Side-chain requirements of a minibinder against bis(5'-nucleosyl)-tetraphosphatase

The target is bis(5'-nucleosyl)-tetraphosphatase [asymmetrical] from unclassified Eubacteriales.

Target sequence: MKYEKSCGAVIYRHNEDKIEYLLVFNKKAGANGHWGFPKGHKEGTENEYETAQREIFEEIGISVVFCGNTRAVTTYSPKEGIKKDAVYFLATPKSGQEIKLQHSEIAEYSWCSPEKARILLTYDAPVLDKIEKSM

Starting minibinder, the initial reference: GLSPEERALNAYADELQRIQVEEKPRLASKFERLERLGDEERRRGRGGPDPRLTAQIEAQMAAIRAQLKRVSARFDAAEALKV

In silico complex, binder last:
């Protein structure tokens, strides 16, 4: 059994007093693409926050501020013999930035109401549920 | 030519992609539009929201939720067969 870890964030903003979450449509890596939150593999000696910041910047070109101690984890098996944790922090974008997609990894993004997000999310609606309980 | 097994796997992959790329985004766009209409109706001035229009918006949103349950069941079935 091999173990992998990815780190990312549920990124939110306020638009006219309503919360919107940032979703990305990733390109498949041997499977069909899906809507999820930005994340990527932990590298070297990074801690989880360092991984999340790096991956968010690489994939969507923005930096974020992490909010409190909110952390959600989901565990799955991307293929036989591998267990993977995906760790998500709660975050807000820093001001004055534009999203710039890494097109090799990310096909599209959308700022979504909470229910639109749950409609689009393929696997990670439970992550959003966990994050929202801590907000 | 493709074997019967390869054709079946391609059909499952196409079904998963159609759901993720076409059907769910179409339903999400419809739902978002209904959310905006509902917000506009709740923000009406004196006289308050029209109850008939509000009920119509809520019924259409409920229909989308029901359709999403069926789409999710199709997704799960197709994904299980790709083992």
């Amino acid at each position: 059994m091999k173990y992998e870890k990815s780190c990312g964030a549920v990124i939110y903003r306020h638009n006219e007093d309503k919360i919107e979450y940032l979703l990305v449509f990733n390109k498949k890596a041997g499977a069909n693409g899906h809507w999820g939150f930005p994340k990527g593999h932990k590298e070297g000696t990074e801690n989880e926050y360092e991984t999340a910041q790096r991956e968010i910047f690489e994939e969507i070109g923005i930096s974020v501020v992490f909010c409190g101690n909110t952390r959600a984890v989901t565990t799955y098996s991307p293929k036989e013999g591998i267990k993977k944790d995906a760790v998500y922090f709660l975050a807000t974008p820093k001001s004055g930035q534009e999203i710039k997609l890494q097109h090799s990894e990310i096909a599209e993004y959308s700022w979504c109401s909470p229910e639109k997000a749950r409609i689009l999310l393929t696997y990670d609606a439970p992550v959003l549920d966990k994050i929202e309980k801590s907000m | 030519g493709l074997s019967p097994e390869e054709r079946a796997l391609n059909a499952y992959a196409d079904e998963l992609q159609r759901i993720q790329v076409e059907e769910k985004p179409r339903l999400a766009s419809k739902f978002e539009r209904l959310e905006r209409l509902g917000d506009e109706e709740r923000r009406r001035g004196r006289g308050g929201p029209d109850p008939r229009l509000t009920a119509q918006i809520e019924a259409q949103m409920a229909a989308i939720r029901a359709q999403l349950k069926r789409v999710s069941a199709r997704f799960d079935a197709a994904e299980a067969l790709k083992v």

All structures are modeled, and the effects on binding are computed estimates that have not been tested experimentally.

The first variant carries R26T in helix 1 of the binder, where R26 has no steady contact with the target. The mutation is predicted to make the design bind far worse. The variant cannot be placed on the target with confidence, a result that the contacts do not explain.

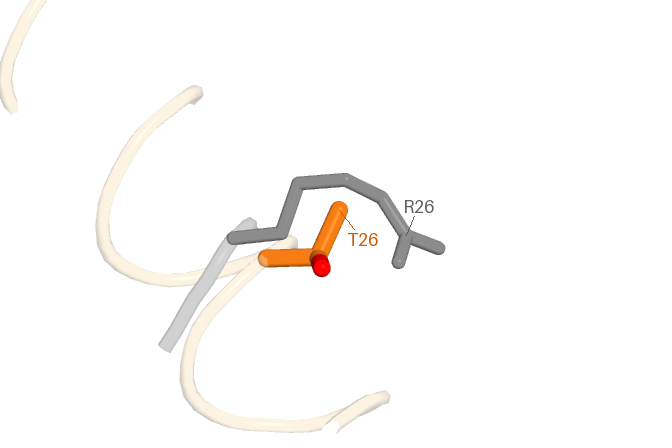
The binder mutation R26T, with the old side chain in gray and the new one in orange; target residues, blue in close-ups, are too distant to appear here. The close-ups each come from a single predicted structure, whose polar contacts are dashed; the discussion ignores those that don't recur across predictions.

D39A removes a helix 1 carboxylate that forms a salt bridge with target K18. Once it is made, the modeled interaction is severely undermined. No reliable binding mode emerges, which suggests that the charge pair, unavailable to alanine, helps to hold this end of the helix in position.

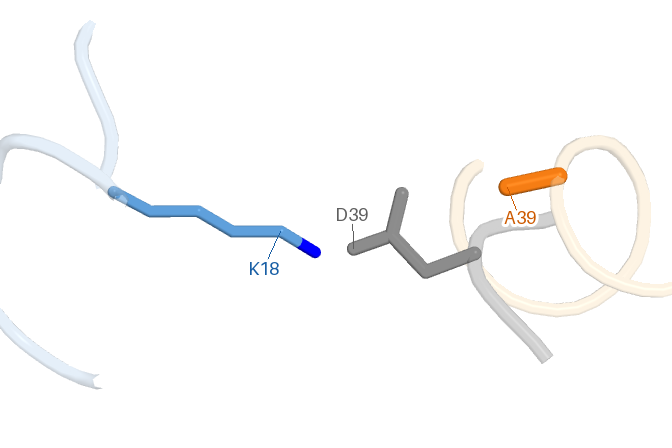
The binder mutation D39A beside target K18.

A28M lengthens a small helix 1 side chain that rests against target K116 and L120. Following this mutation, the complex is expected to be much less stable. Its geometry becomes uncertain, probably because the helix lies too close to the target here to accommodate methionine.

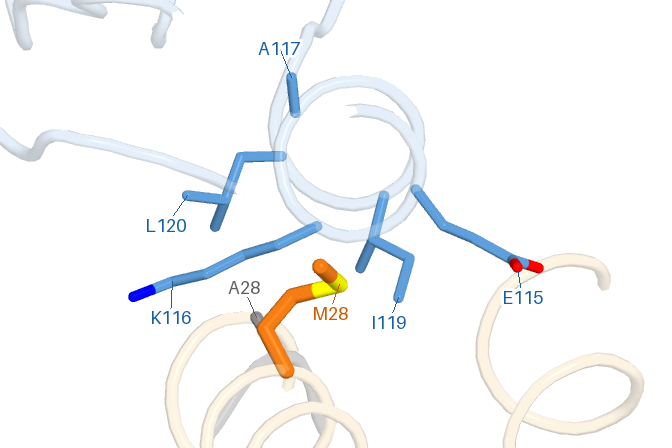
A28M superposed on the reference pose, with target E115, K116, A117, I119 and L120.

F31K replaces a helix 1 aromatic ring that lies against target E115 and I119. The variant shows a large loss of predicted affinity and has no well-defined bound position. Lysine could in principle pair with E115, but its charge apparently cannot compensate for the ring's broad nonpolar surface.

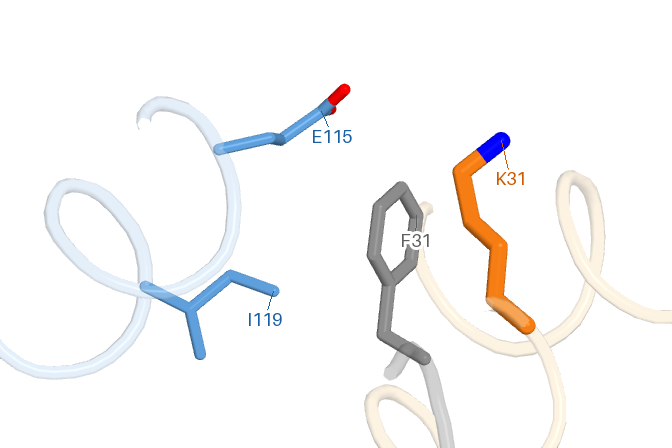
F31K superposed on the reference pose, with target E115 and I119.

F31M exchanges the same ring, beside target E115 and I119, for a flexible hydrophobic chain. When it is introduced into the reference, computed binding declines sharply. The placement of the binder is again unreliable, implying that hydrophobicity alone is insufficient and that the flat, rigid shape matters.

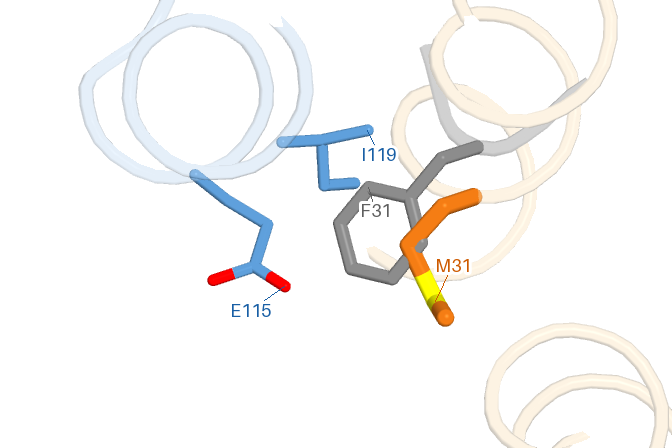
F31M with target E115 and I119.

E32F alters a helix 1 glutamate that both leans on target K116 and forms a salt bridge with it. The mutation is predicted to make the binder much weaker, and no trustworthy arrangement of the complex results. Phenylalanine might cover the lysine's aliphatic stem but cannot complement its charge, a likely cause of the loss.

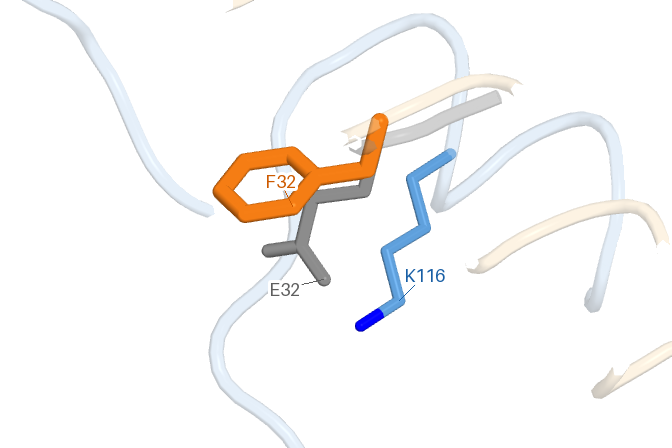
E32F superposed on the reference pose, with target K116.

R70P places proline in helix 2 of the binder, at a position without persistent target contacts. Once it is made, the modeled interaction is strengthened, and this variant becomes the reference. P70 does not engage the target either. Elsewhere, binder A28 gains contact with target I119, while binder A13 and Q17 lose their contacts with target N32 and binder E79 loses its hydrogen bond to target Y123. Proline tends to bend or interrupt helices, so it may alter how the binder is seated, although the contacts alone do not account for the gain.

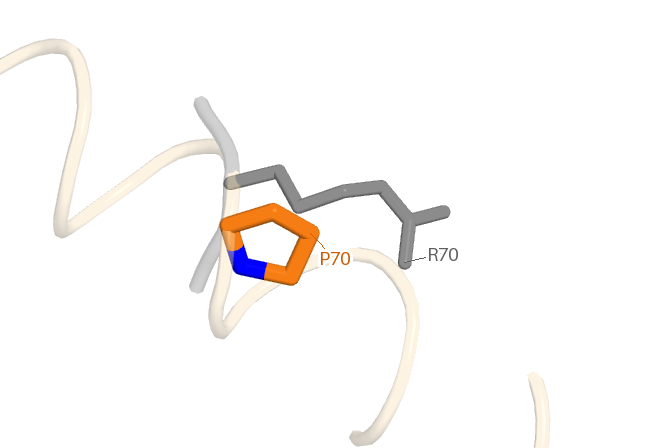
R70P, with no target residue near enough to be drawn.

R42D reverses the charge of a helix 1 arginine that sits near the similarly positive target K18. Following this mutation, the predicted complex is less stable. D42 finds no steady partner, although binder V21 gains packing against target F25. Relieving an apparent repulsion thus brings no net benefit, perhaps because aspartate is too short to pair with K18 and is a poor helix former.

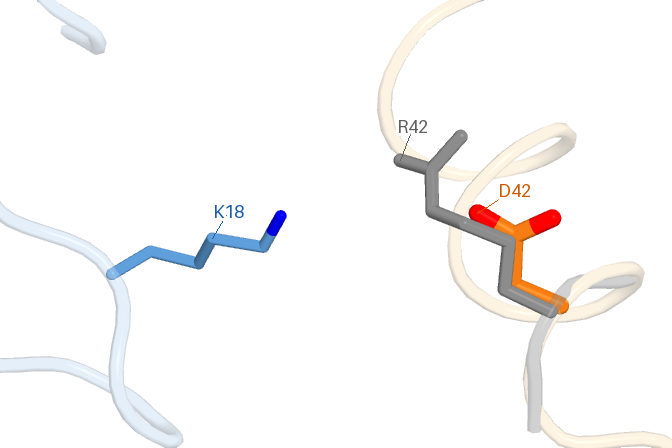
R42D with target K18.

S72Q extends a helix 2 serine that makes no lasting contact with the target. Predicted affinity is about level with the reference, and the mutation is not retained. Q72 likewise stays unengaged, which probably explains its tolerance. Binder E79 gains a hydrogen bond and packing with target Y123, without evident benefit.

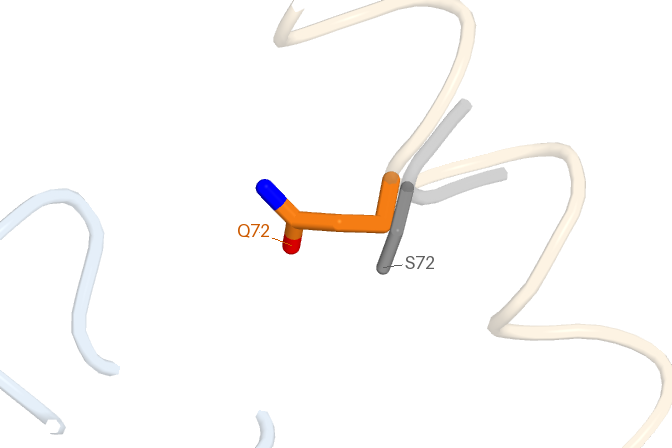
S72Q, with no target residue within drawing distance.

K24Y changes a helix 1 lysine that, in the current reference, only grazes target I119, L120 and L121. When tyrosine is introduced, modeled binding declines steeply. The binder no longer adopts a dependable orientation, suggesting that the site suits a slender, flexible, positive side chain and cannot take a bulky ring.

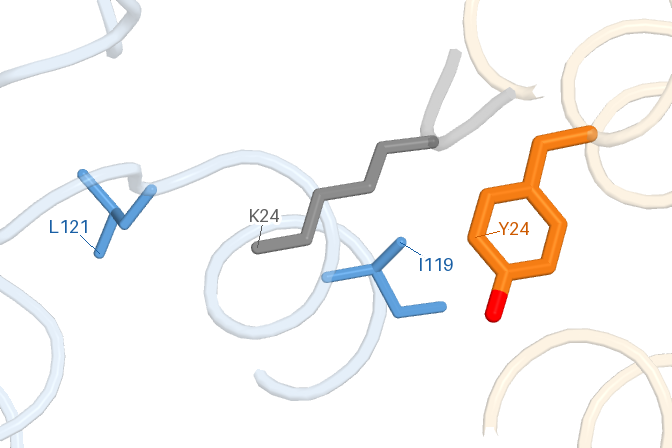
K24Y superposed on the reference pose, with target I119 and L121.

F31L substitutes a branched aliphatic group for the ring that contacts target E115 and I119. The design is predicted to bind far worse, and its docking is uncertain. Together with the lysine and methionine variants, this points to a specific need for the size and shape of phenylalanine.

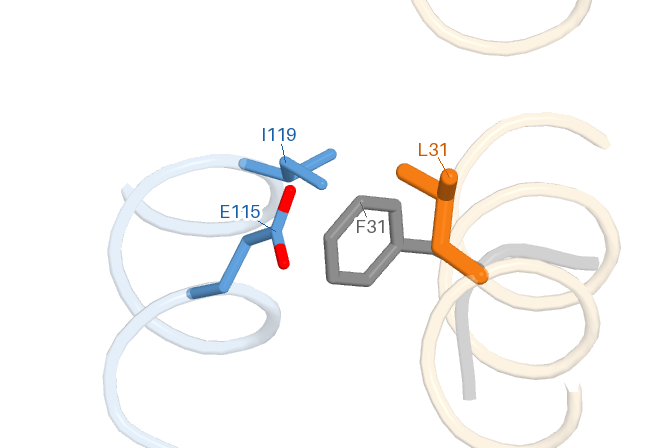
F31L with target E115 and I119.

L68F enlarges a helix 2 leucine that also rests on target I119. With this mutation, the computed interaction is greatly weakened. No convincing bound structure is obtained, plausibly because a second ring crowds the space around I119, which binder F31 already approaches.

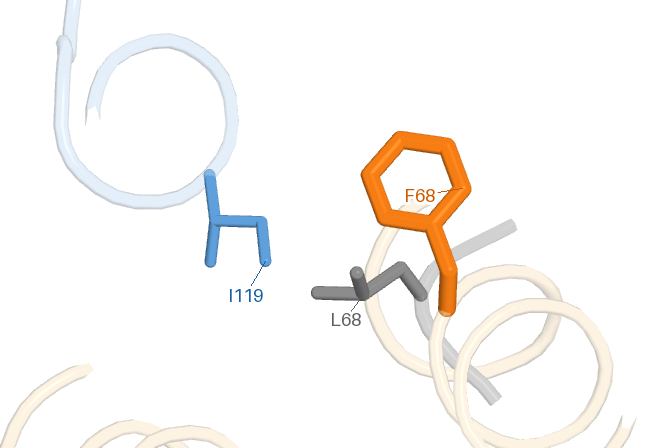
L68F superposed on the reference pose, with target I119.

L68N replaces the same leucine on target I119 with a compact polar amide. The resulting complex is predicted to be more stable, and L68N joins R70P in the reference. N68 keeps the contact with I119. Binder K24 now donates a hydrogen bond to the backbone of that residue and lies against target T122, while binder Q20 meets target H34. The slightly smaller side chain may let helix 1 settle more favorably.

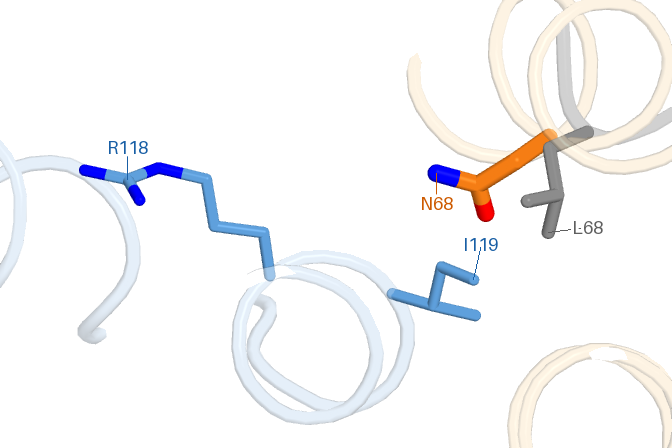
L68N with target R118 and I119.

N68K exchanges the new asparagine, still touching target I119, for a long cationic chain. The variant incurs a large loss of predicted affinity. K68 maintains the contact, but binder K24 shifts its hydrogen bond from the backbone of target I119 to that of L121 and leaves target T122, and binder E79 ceases to pack against target Y123. As with phenylalanine, excess size is a plausible cause, possibly compounded by the positive charge of nearby target R118.

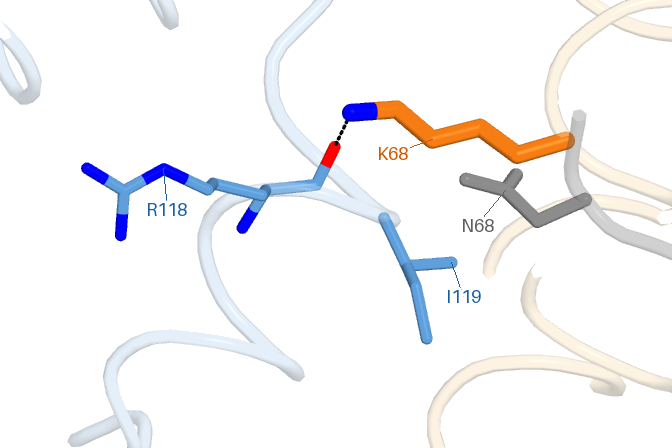
N68K with target R118 and I119.

Q17T shortens a helix 1 glutamine that, in this reference, both touches and hydrogen-bonds to target N32. When it is introduced, predicted binding declines. T17 makes both kinds of contact, so these do not explain the result; the lower helix propensity of the β-branched threonine may contribute.

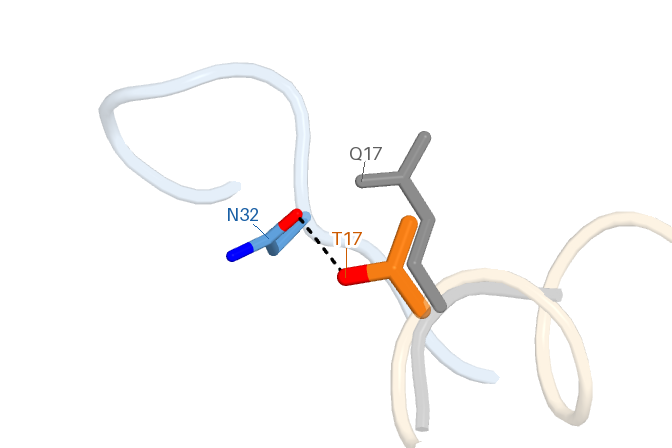
Q17T with target N32.

P25I replaces a helix 1 proline that makes only marginal contact with target W35 and L120. The mutation is expected to make the design bind better, and it is carried forward with R70P and L68N. I25 now packs against W35. Binder D14 gains a backbone hydrogen bond with target N32 and binder K24 adds one to the backbone of target L121, whereas binder Q20 loses its contacts with target H34 and T122. Isoleucine probably covers the indole ring more fully, and restoring a backbone amide hydrogen may also regularize the helix.

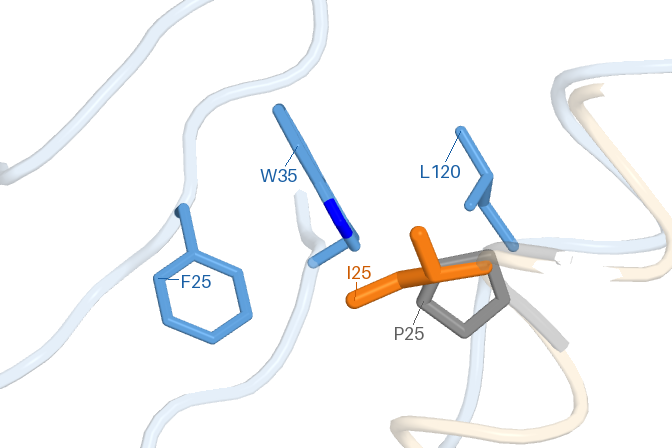
The binder mutation P25I with target F25, W35 and L120.

R43H alters a helix 1 arginine with no stable partner on the target. Once it is made, the modeled interaction is essentially preserved, and the reference is unchanged. H43 also forms no steady contact, consistent with a position that contributes little to recognition.

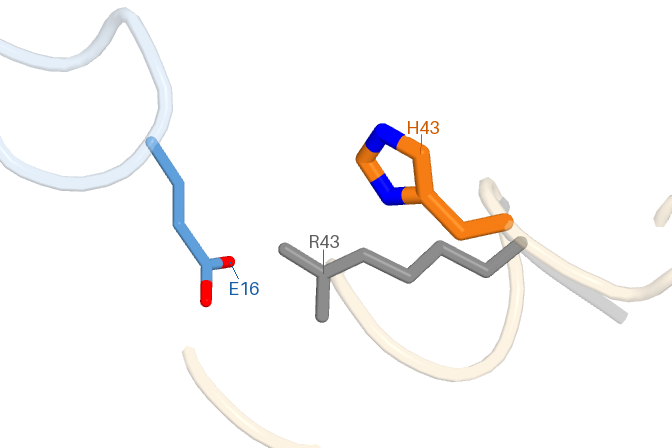
R43H with target E16.

The best design overall is R70P/L68N/P25I, which has a confidently modeled interface and is predicted to bind far better than the starting minibinder.

Final sequence: GLSPEERALNAYADELQRIQVEEKIRLASKFERLERLGDEERRRGRGGPDPRLTAQIEAQMAAIRAQNKPVSARFDAAEALKV

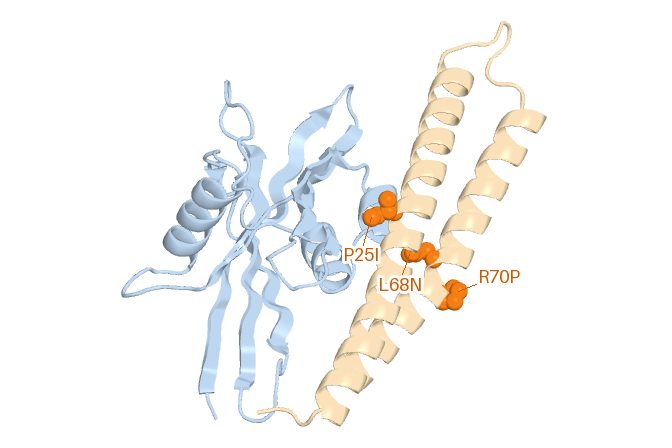
The whole final complex, with the target in pale blue, the binder in pale orange and the side chains that differ from the start as orange spheres.

The predictions favor a binder that fits closely around the target segment from E115 to Y123. At the center, target I119 is met by a small alanine at binder position 28, a phenylalanine at 31 and a compact residue at 68, where asparagine is preferred to leucine. A lysine at binder position 24 reaches the backbone of target I119 and L121. Nonpolar contacts extend this core, with binder I25 on target W35, binder V21 on target F25 and binder F75 on target T122 and Y123, although V21 and F75 are not themselves varied.

Around the core, the models favor acidic residues at binder positions 32 and 39, opposite target K116 and K18. Binder E35, R65 and E79 add polar contacts with target S113, E115 and Y123, respectively, whose individual importance is untested. Proline at binder position 70 is favored despite having no steady target contact. The predictions argue against larger side chains at binder positions 24, 28 and 68, removal of the ring at 31 and loss of the salt bridge at 32 or 39. They also disfavor threonine at 17 or 26 and aspartate at 42, so a mutation can be costly even where no favorable contact appears to be at stake.